Biochemist: The target is 8-oxo-dGTP diphosphatase from Bacteroidota: MKHYKVVAAVIEHEGAVLCTQKGEHNYPYLSYKYEFPGGKVEHGERDEDALIREIDEELALCIRVNRKIAVVNHQYPDFMITLTAFHCNSTSREVTLVEHLHAVWLPKEKLKTLAWAAADQPILQYL

The starting nanobody, numbered sequentially along its chain, is: QVQLQESGGGLVQPGGSLRLSCAASGTTSNLDEIGWYRQAPGKERELVASITKEGTMVYAESVEGRFTISRDNVKNTLYLQMNSLKPEDTAMYYCRDLDSDSWGQGTQVTVSS

Predicted complex (target, then binder):
């Protein structure tokens, strides 16, 4: 089974956390789910550098990566994922949605009102 | 509905290991997501690790690579293998059923030379 290792950014600005929604996906269990944005680490790339690159590409948002907060191991029906979550800050809430359907900034206590992708859900327990 | 009882705590030296157990009884068919929390004196309880019945695991950064959570769905028992223990791991450790918000009474872990 294919195993993806990805990094995800929990981006905070003035007490709110960025939540991004996937569009329609070939795997139905990912369609329209909320996620913390991020992606795969390229060969030879540091985790923090991968996050900065992915967030810039996906959202045109500049972030500072602060620290690793949690690691999730999850098996989806079609693949396995190890998702490493990092706390990040941004100086702005302005985003450009290149690939995501929707984005919202929510205070931490409202995060569980969203329908999160299964691998992202456990991260909420650390915020 | 679910009753949780922790065991396995104790006094160990830095670098040592402990294995915590949490026995669940009562309405155990509801044990979807269960985890270990800890509370050090003067601090808030924090999630150390959790696991779902499907095997999805999450670890706090501070314990990743040192602690391993597991569960036995036949015995309805949750485990936490704690290796390479540090003084910072000293805390009361609690088992929690995250869905019902049920807590055990806790087991003390003390890491001291």
């Amino acid at each position: 089974m294919k195993h993806y290792k990805v990094v995800a950014a929990v981006i905070e600005h003035e007490g709110a956390v960025l939540c991004t929604q996937k569009g329609e996906h070939n795997y139905p269990y990912l369609s329209y789910k909320y996620e913390f944005p991020g992606g795969k680490v390229e060969h030879g790339e540091r985790d923090e550098d991968a996050l900065i690159r992915e967030i810039d590409e996906e959202l045109a948002l500049c972030i500072r990566v602060n620290r690793k907060i949690a690691v999730v191991n999850h098996q989806y029906p079609d693949f396995m994922i190890t998702l490493t979550a990092f706390h990040c800050n941004s100086t702005s809430r302005e985003v450009t949605l290149v690939e995501h359907l929707h984005a919202v900034w929510l205070p931490k206590e409202k995060l569980k009102t969203l329908a999160w992708a299964a691998a992202d859900q456990p991260i909420l327990q650390y915020l | 509905q679910v009753q949780l009882q922790e065991s396995g705590g104790g006094l160990v030296q830095p670098g040592g290991s402990l294995r915590l157990s949490c026995a669940a009884s009562g309405t155990t068919s509801n044990l979807d997501e269960i985890g270990w929390y800890r509370q050090a004196p003067g601090k808030e309880r924090e999630l150390v690790a959790s696991i779902t019945k499907e095997g999805t695991m999450v670890y706090a950064e501070s314990v990743e690579g040192r602690f391993t959570i597991s569960r036995d769905n036949v015995k309805n028992t949750l485990y936490l293998q704690m290796n390479s223990l540090k003084p910072e791991d000293t805390a009361m450790y609690y088992c929690r059923d995250l869905d019902s918000d049920s807590w055990g009474q806790g087991t003390q872990v003390t890491v001291s030379s």

Structural biologist: All structures and binding effects here are computed, not measured.

Biochemist: What happens to binding with T56→L and R96→S in the nanobody? T56, in CDR2, lies against the target's H74 and hydrogen-bonds to it, while R96, in CDR3, has no lasting target contact.

Structural biologist: Predicted binding gets much weaker, and the model cannot place the variant reliably. Leucine lacks threonine's hydrogen-bonding hydroxyl, which may matter, but the two substitutions can't be separated.

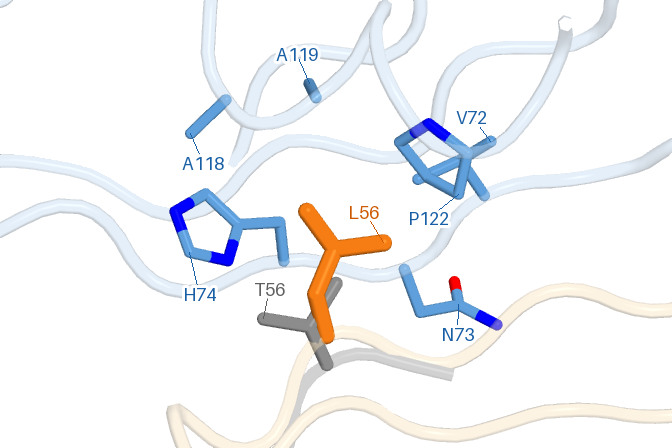
T56→L near target H74 and P122, with the old side chain gray, the new one orange and target residues blue. The close-ups each come from a single predicted structure, whose polar contacts are dashed; only those that persist from model to model count as bonds in the text.

Biochemist: Is R96→W alone a neutral change, given that the arginine has no regular partner on the target?

Structural biologist: No, it's predicted to be highly detrimental, with no dependable binding mode. Lost contacts don't explain that; perhaps the bulky indole disturbs the neighboring CDR3 residues.

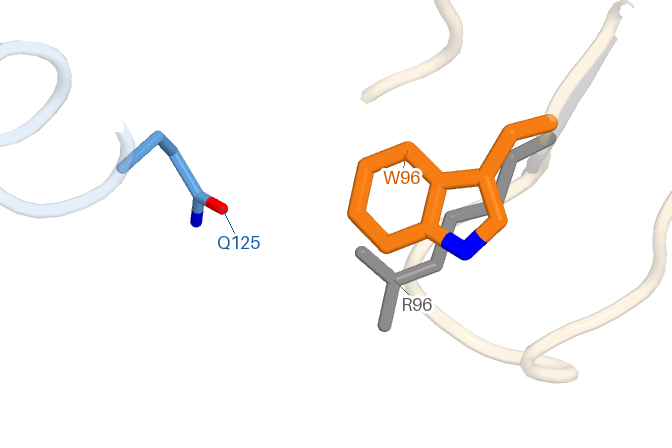
R96→W with target Q125.

Biochemist: Are V58→I and Y59→G together likely to be harmful? In CDR2, V58 nestles against target V72, P122 and Y126, and Y59 pairs backbone to backbone with target V71.

Structural biologist: Yes, likely very harmful, and the docking becomes uncertain. Isoleucine may crowd a tight space, or glycine may loosen the backbone that pairs with the target's strand. We keep the starting design as the parent sequence.

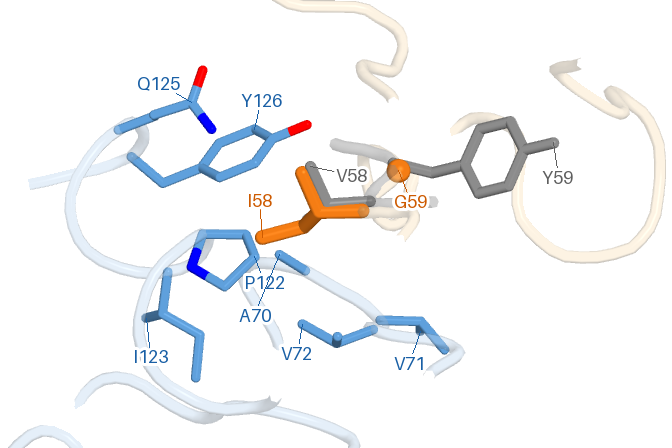
V58→I and Y59→G among target V71, V72, P122 and Y126.

Biochemist: What would you expect from L98→N in CDR3, where leucine rests against Q125 on a target helix?

Structural biologist: Probably much stronger binding. Asparagine hydrogen-bonds to Q125, and the nanobody's framework L47 gains a backbone-mediated hydrogen bond with target Y126. An amide can both donate and accept hydrogen bonds, so it plausibly suits glutamine better than leucine does. This becomes the parent sequence.

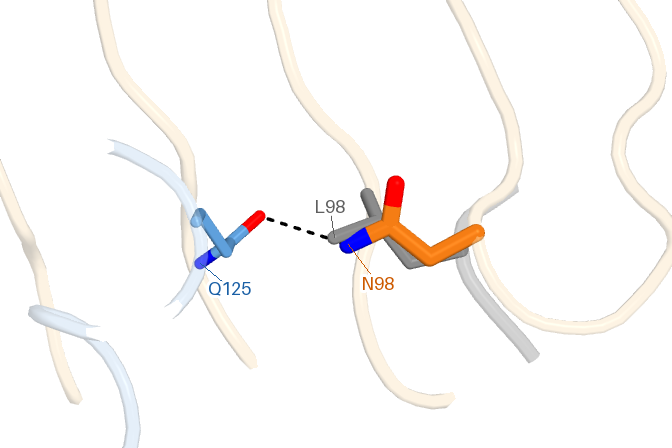
L98→N beside target Q125.

Biochemist: What happens if we go with M57→T? This CDR2 methionine touches target N73, and their backbones are hydrogen-bonded.

Structural biologist: Predicted binding improves. Threonine keeps the backbone pairing and adds a side-chain hydrogen bond to N73. Its branched shape also favors an extended strand, which may help. T57 joins N98 in the parent sequence.

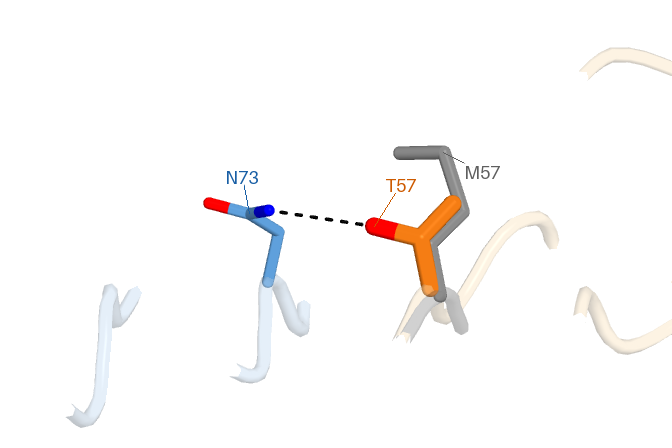
M57→T beside target N73.

Biochemist: Is E33→D neutral? That CDR1 glutamate hydrogen-bonds to target Q125.

Structural biologist: No, it's predicted to be detrimental. Aspartate only grazes Q125. It carries the same charge but is a carbon shorter, apparently too short to keep a bond that helps in this parent sequence.

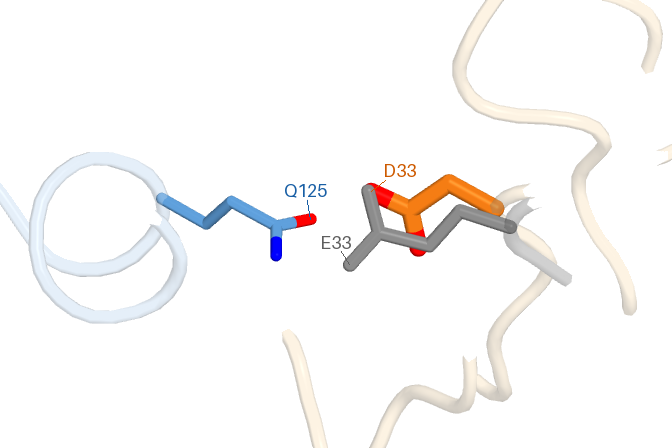
E33→D near target Q125.

Biochemist: Is S50→D likely to hurt? This CDR2 serine also hydrogen-bonds to target Q125.

Structural biologist: Yes, the predicted loss is large. Aspartate still hydrogen-bonds to Q125, so the contacts don't account for it. A larger, charged group may be costly to shield from water here, especially with the nanobody's E33 reaching for the same glutamine.

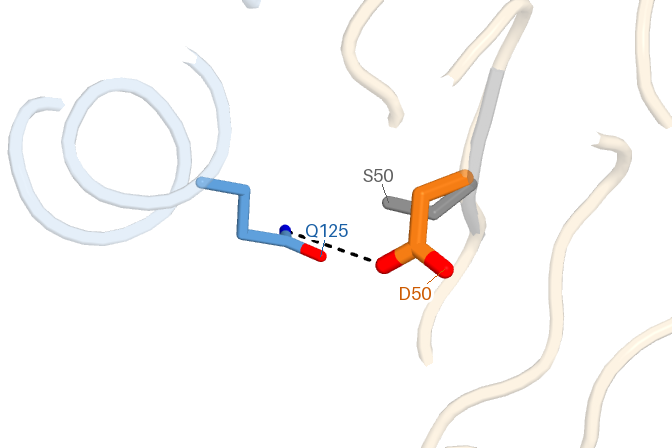
S50→D beside target Q125.

Biochemist: What would you expect from S50→N with T57→Y? The serine bonds to target Q125, and the threonine to target N73 through both backbone and side chain.

Structural biologist: Probably far weaker binding; no convincing complex emerges. Asparagine is uncharged but about aspartate's size, so position 50 may simply be short of room. Tyrosine replacing the compact threonine could equally be responsible.

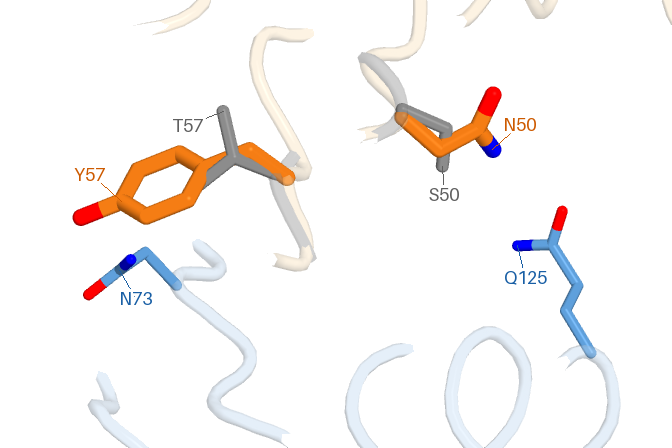
T57→Y and S50→N, laid onto the parent sequence's pose, with target N73 and Q125.

Biochemist: What happens with V58→A and N98→F? The valine sits against target V72, P122 and Y126, and the asparagine hydrogen-bonds to target Q125.

Structural biologist: Binding is predicted to improve. A58 gives up P122, stays against V72 and Y126, and gains a backbone-mediated hydrogen bond with Y126. F98 leans on Q125 without hydrogen bonding. Elsewhere in the nanobody, S50 switches from Q125 to Y126, touching and hydrogen-bonding to it, while A60 loses its bond with Y126 and E61 its packing against target I69.

The smaller alanine may let Y126 settle differently, and the flat phenyl ring may cover Q125 well, but neither can take the credit alone. Both enter the parent sequence.

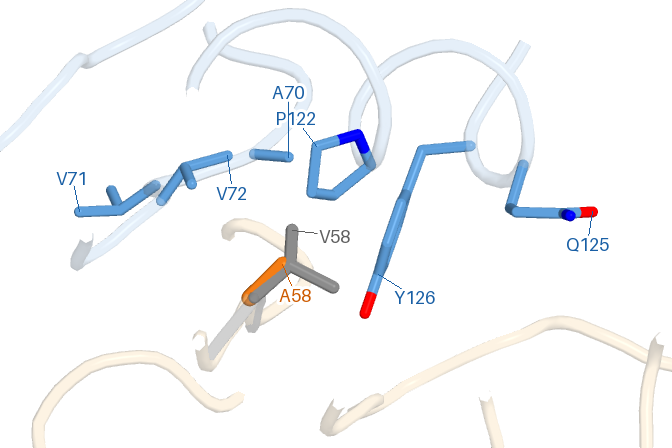
V58→A among target V72, P122 and Y126.

Biochemist: Is T56→V with F98→R neutral? T56 touches and hydrogen-bonds to target H74, and F98 lies against target Q125.

Structural biologist: No, it's strongly detrimental in the prediction. Valine contacts target H74, A118 and P122 but loses the hydrogen bond, and the nanobody's T57 loses its side-chain bond to N73. Arginine ends up near target K112, where the positive charges presumably repel. Either could be costly, though both variants that remove the hydroxyl at 56 fare badly.

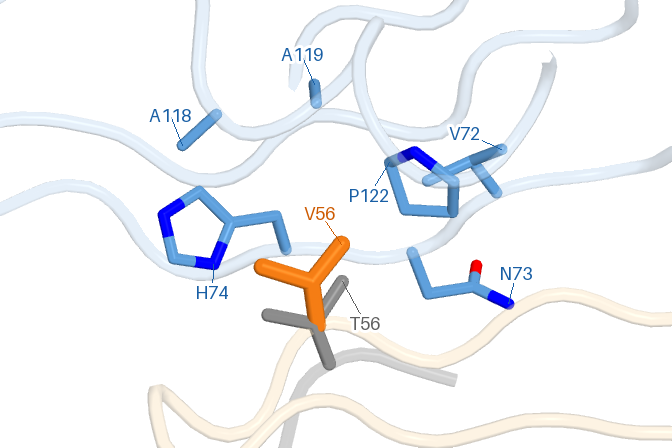
T56→V near target H74, A118 and P122.

Biochemist: Is F98→Y alone likely to be harmful? It adds just a hydroxyl to the ring touching target Q125.

Structural biologist: Yes, likely harmful. Tyrosine stays against Q125 and hydrogen-bonds to target K112, but the nanobody's S50 no longer fits closely against target Y126. The new bond may shift the nanobody at the expense of that packing.

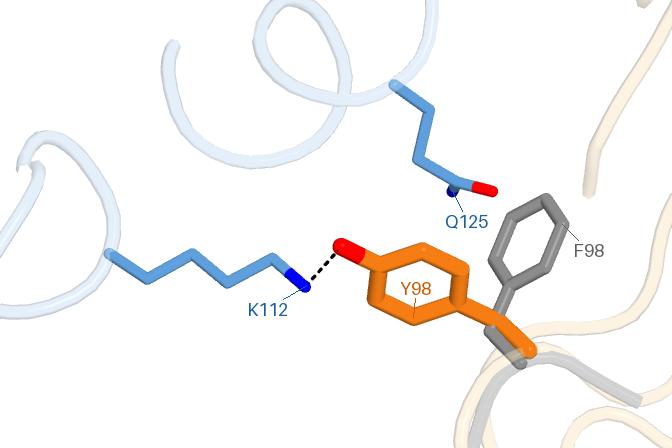
F98→Y with target K112 and Q125.

Biochemist: What would you expect A58→K to do? The alanine touches target V72 and Y126, with a backbone-mediated bond to the latter.

Structural biologist: Probably weaken binding severely; the model finds no settled arrangement. A long, charged side chain seems ill suited to this snug, largely nonpolar spot between the target's strand and helix.

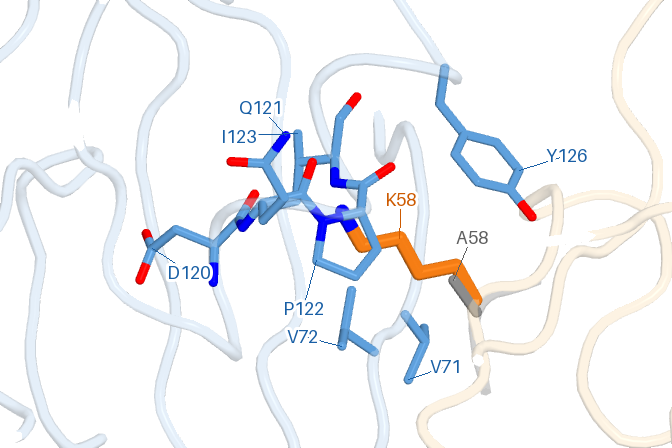
A58→K, laid onto the parent sequence's pose, among target V72, P122 and Y126.

Biochemist: And what happens with A58→D, a shorter side chain of opposite charge, in that spot by target V72 and Y126?

Structural biologist: Predicted binding again drops sharply, without a trustworthy placement. Since both charges fare badly, the likely problem is burying either one there, perhaps compounded by size.

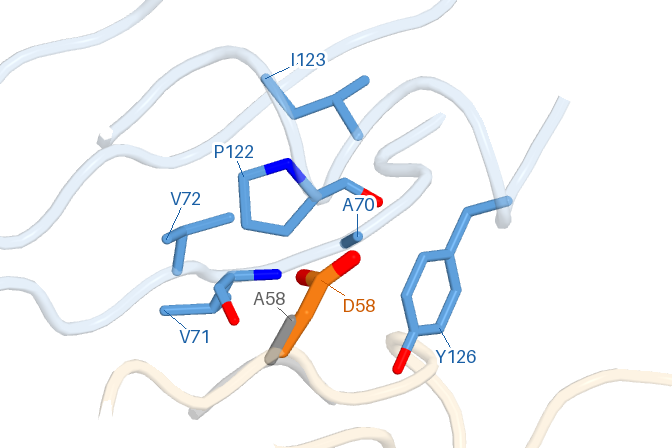
A58→D, laid onto the parent sequence's pose, among target V72, P122 and Y126.

Biochemist: Is E33→D neutral now that the parent sequence has A58 and F98? Here the glutamate both hydrogen-bonds to target Q125 and rests against it.

Structural biologist: Yes, about neutral in the prediction, although aspartate makes no persistent target contact. The same substitution was costly earlier, so the rearranged interface may depend less on this bond. With no gain, E33 stays.

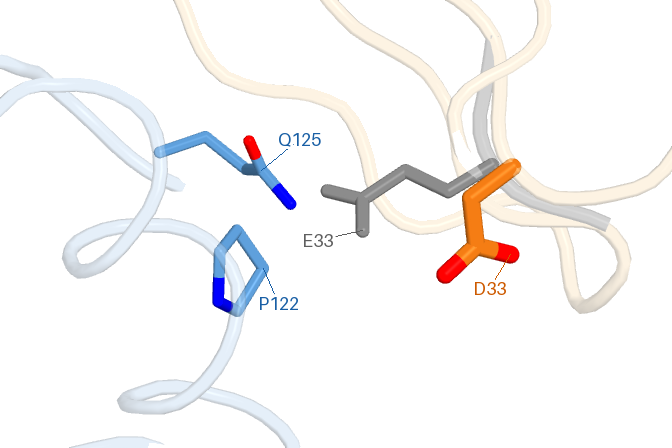
E33→D near target P122 and Q125.

Biochemist: Are E33→R and R96→S likely to be harmful together? E33 bonds to target Q125, which R96 now just brushes.

Structural biologist: No, likely neutral. R33 only skims target Q121 and Q125, S96 makes no lasting contact, and the nanobody's S50 loses its packing against target Y126. Neither original side chain seems essential here, unless the effects cancel. That casts more suspicion on T56→L in its earlier pairing with R96→S, though the parent sequence was different. We keep E33 and R96.

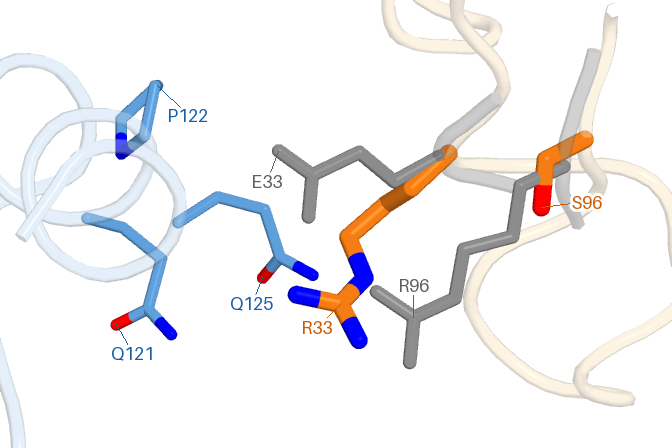
E33→R and R96→S near target Q121, P122 and Q125.

Biochemist: What would you expect from Y59→S, where the tyrosine's backbone pairs with that of target V71?

Structural biologist: Probably little change in binding. Serine preserves the pairing, which suggests the ring is dispensable. The nanobody's framework E64 gains a salt bridge with target K68, while T57 loses its side-chain bond to N73, and these may offset each other. Y59 stays.

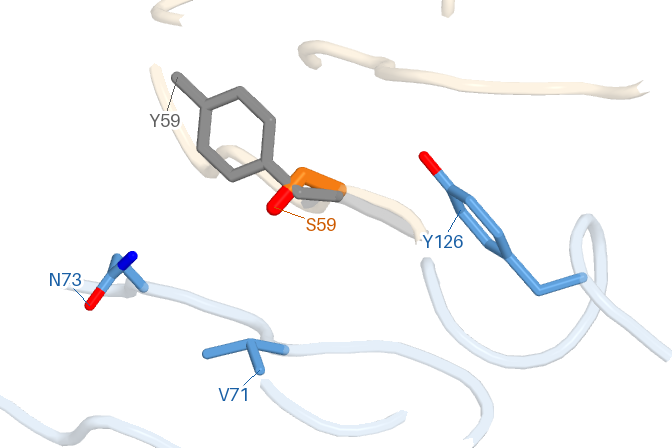
Y59→S with target V71, N73 and Y126.

Biochemist: Which design comes out best overall?

Structural biologist: The one carrying M57→T, V58→A and L98→F relative to the start. Its predicted binding is far better, and its interface is modelled with confidence: QVQLQESGGGLVQPGGSLRLSCAASGTTSNLDEIGWYRQAPGKERELVASITKEGTTAYAESVEGRFTISRDNVKNTLYLQMNSLKPEDTAMYYCRDFDSDSWGQGTQVTVSS

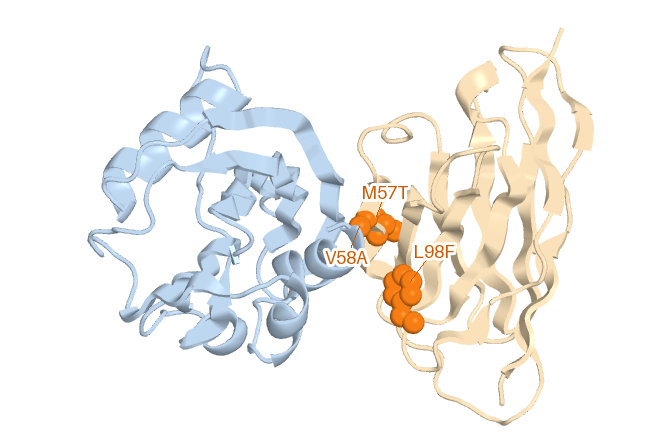
The final complex, with the target pale blue, the nanobody pale orange and the side chains that differ from the start as orange spheres.

Biochemist: So what does this target want from a binder?

Structural biologist: The predictions favor backbone pairing along its strand, with nanobody positions 57, 59 and 61 meeting target N73, V71 and I69. Threonine suits 57, adding a side-chain bond, while 59 accepts tyrosine or serine. Threonine at 56, bonded to target H74, looks worth keeping, although it was never changed alone.

They also favor a close fit around the target's helix, where nanobody L47, S50, A58 and A60 surround Y126. Position 58 does best small and nonpolar, and 50 as serine. At 98, facing target Q125, asparagine is predicted to beat leucine, and phenylalanine works alongside A58. Position 33 is forgiving in the final design.

The predictions argue against charge at 58, aspartate at 50, tryptophan at 96, and tyrosine or probably arginine at 98, near target K112. An added hydrogen bond appears worthwhile only if the surrounding fit survives.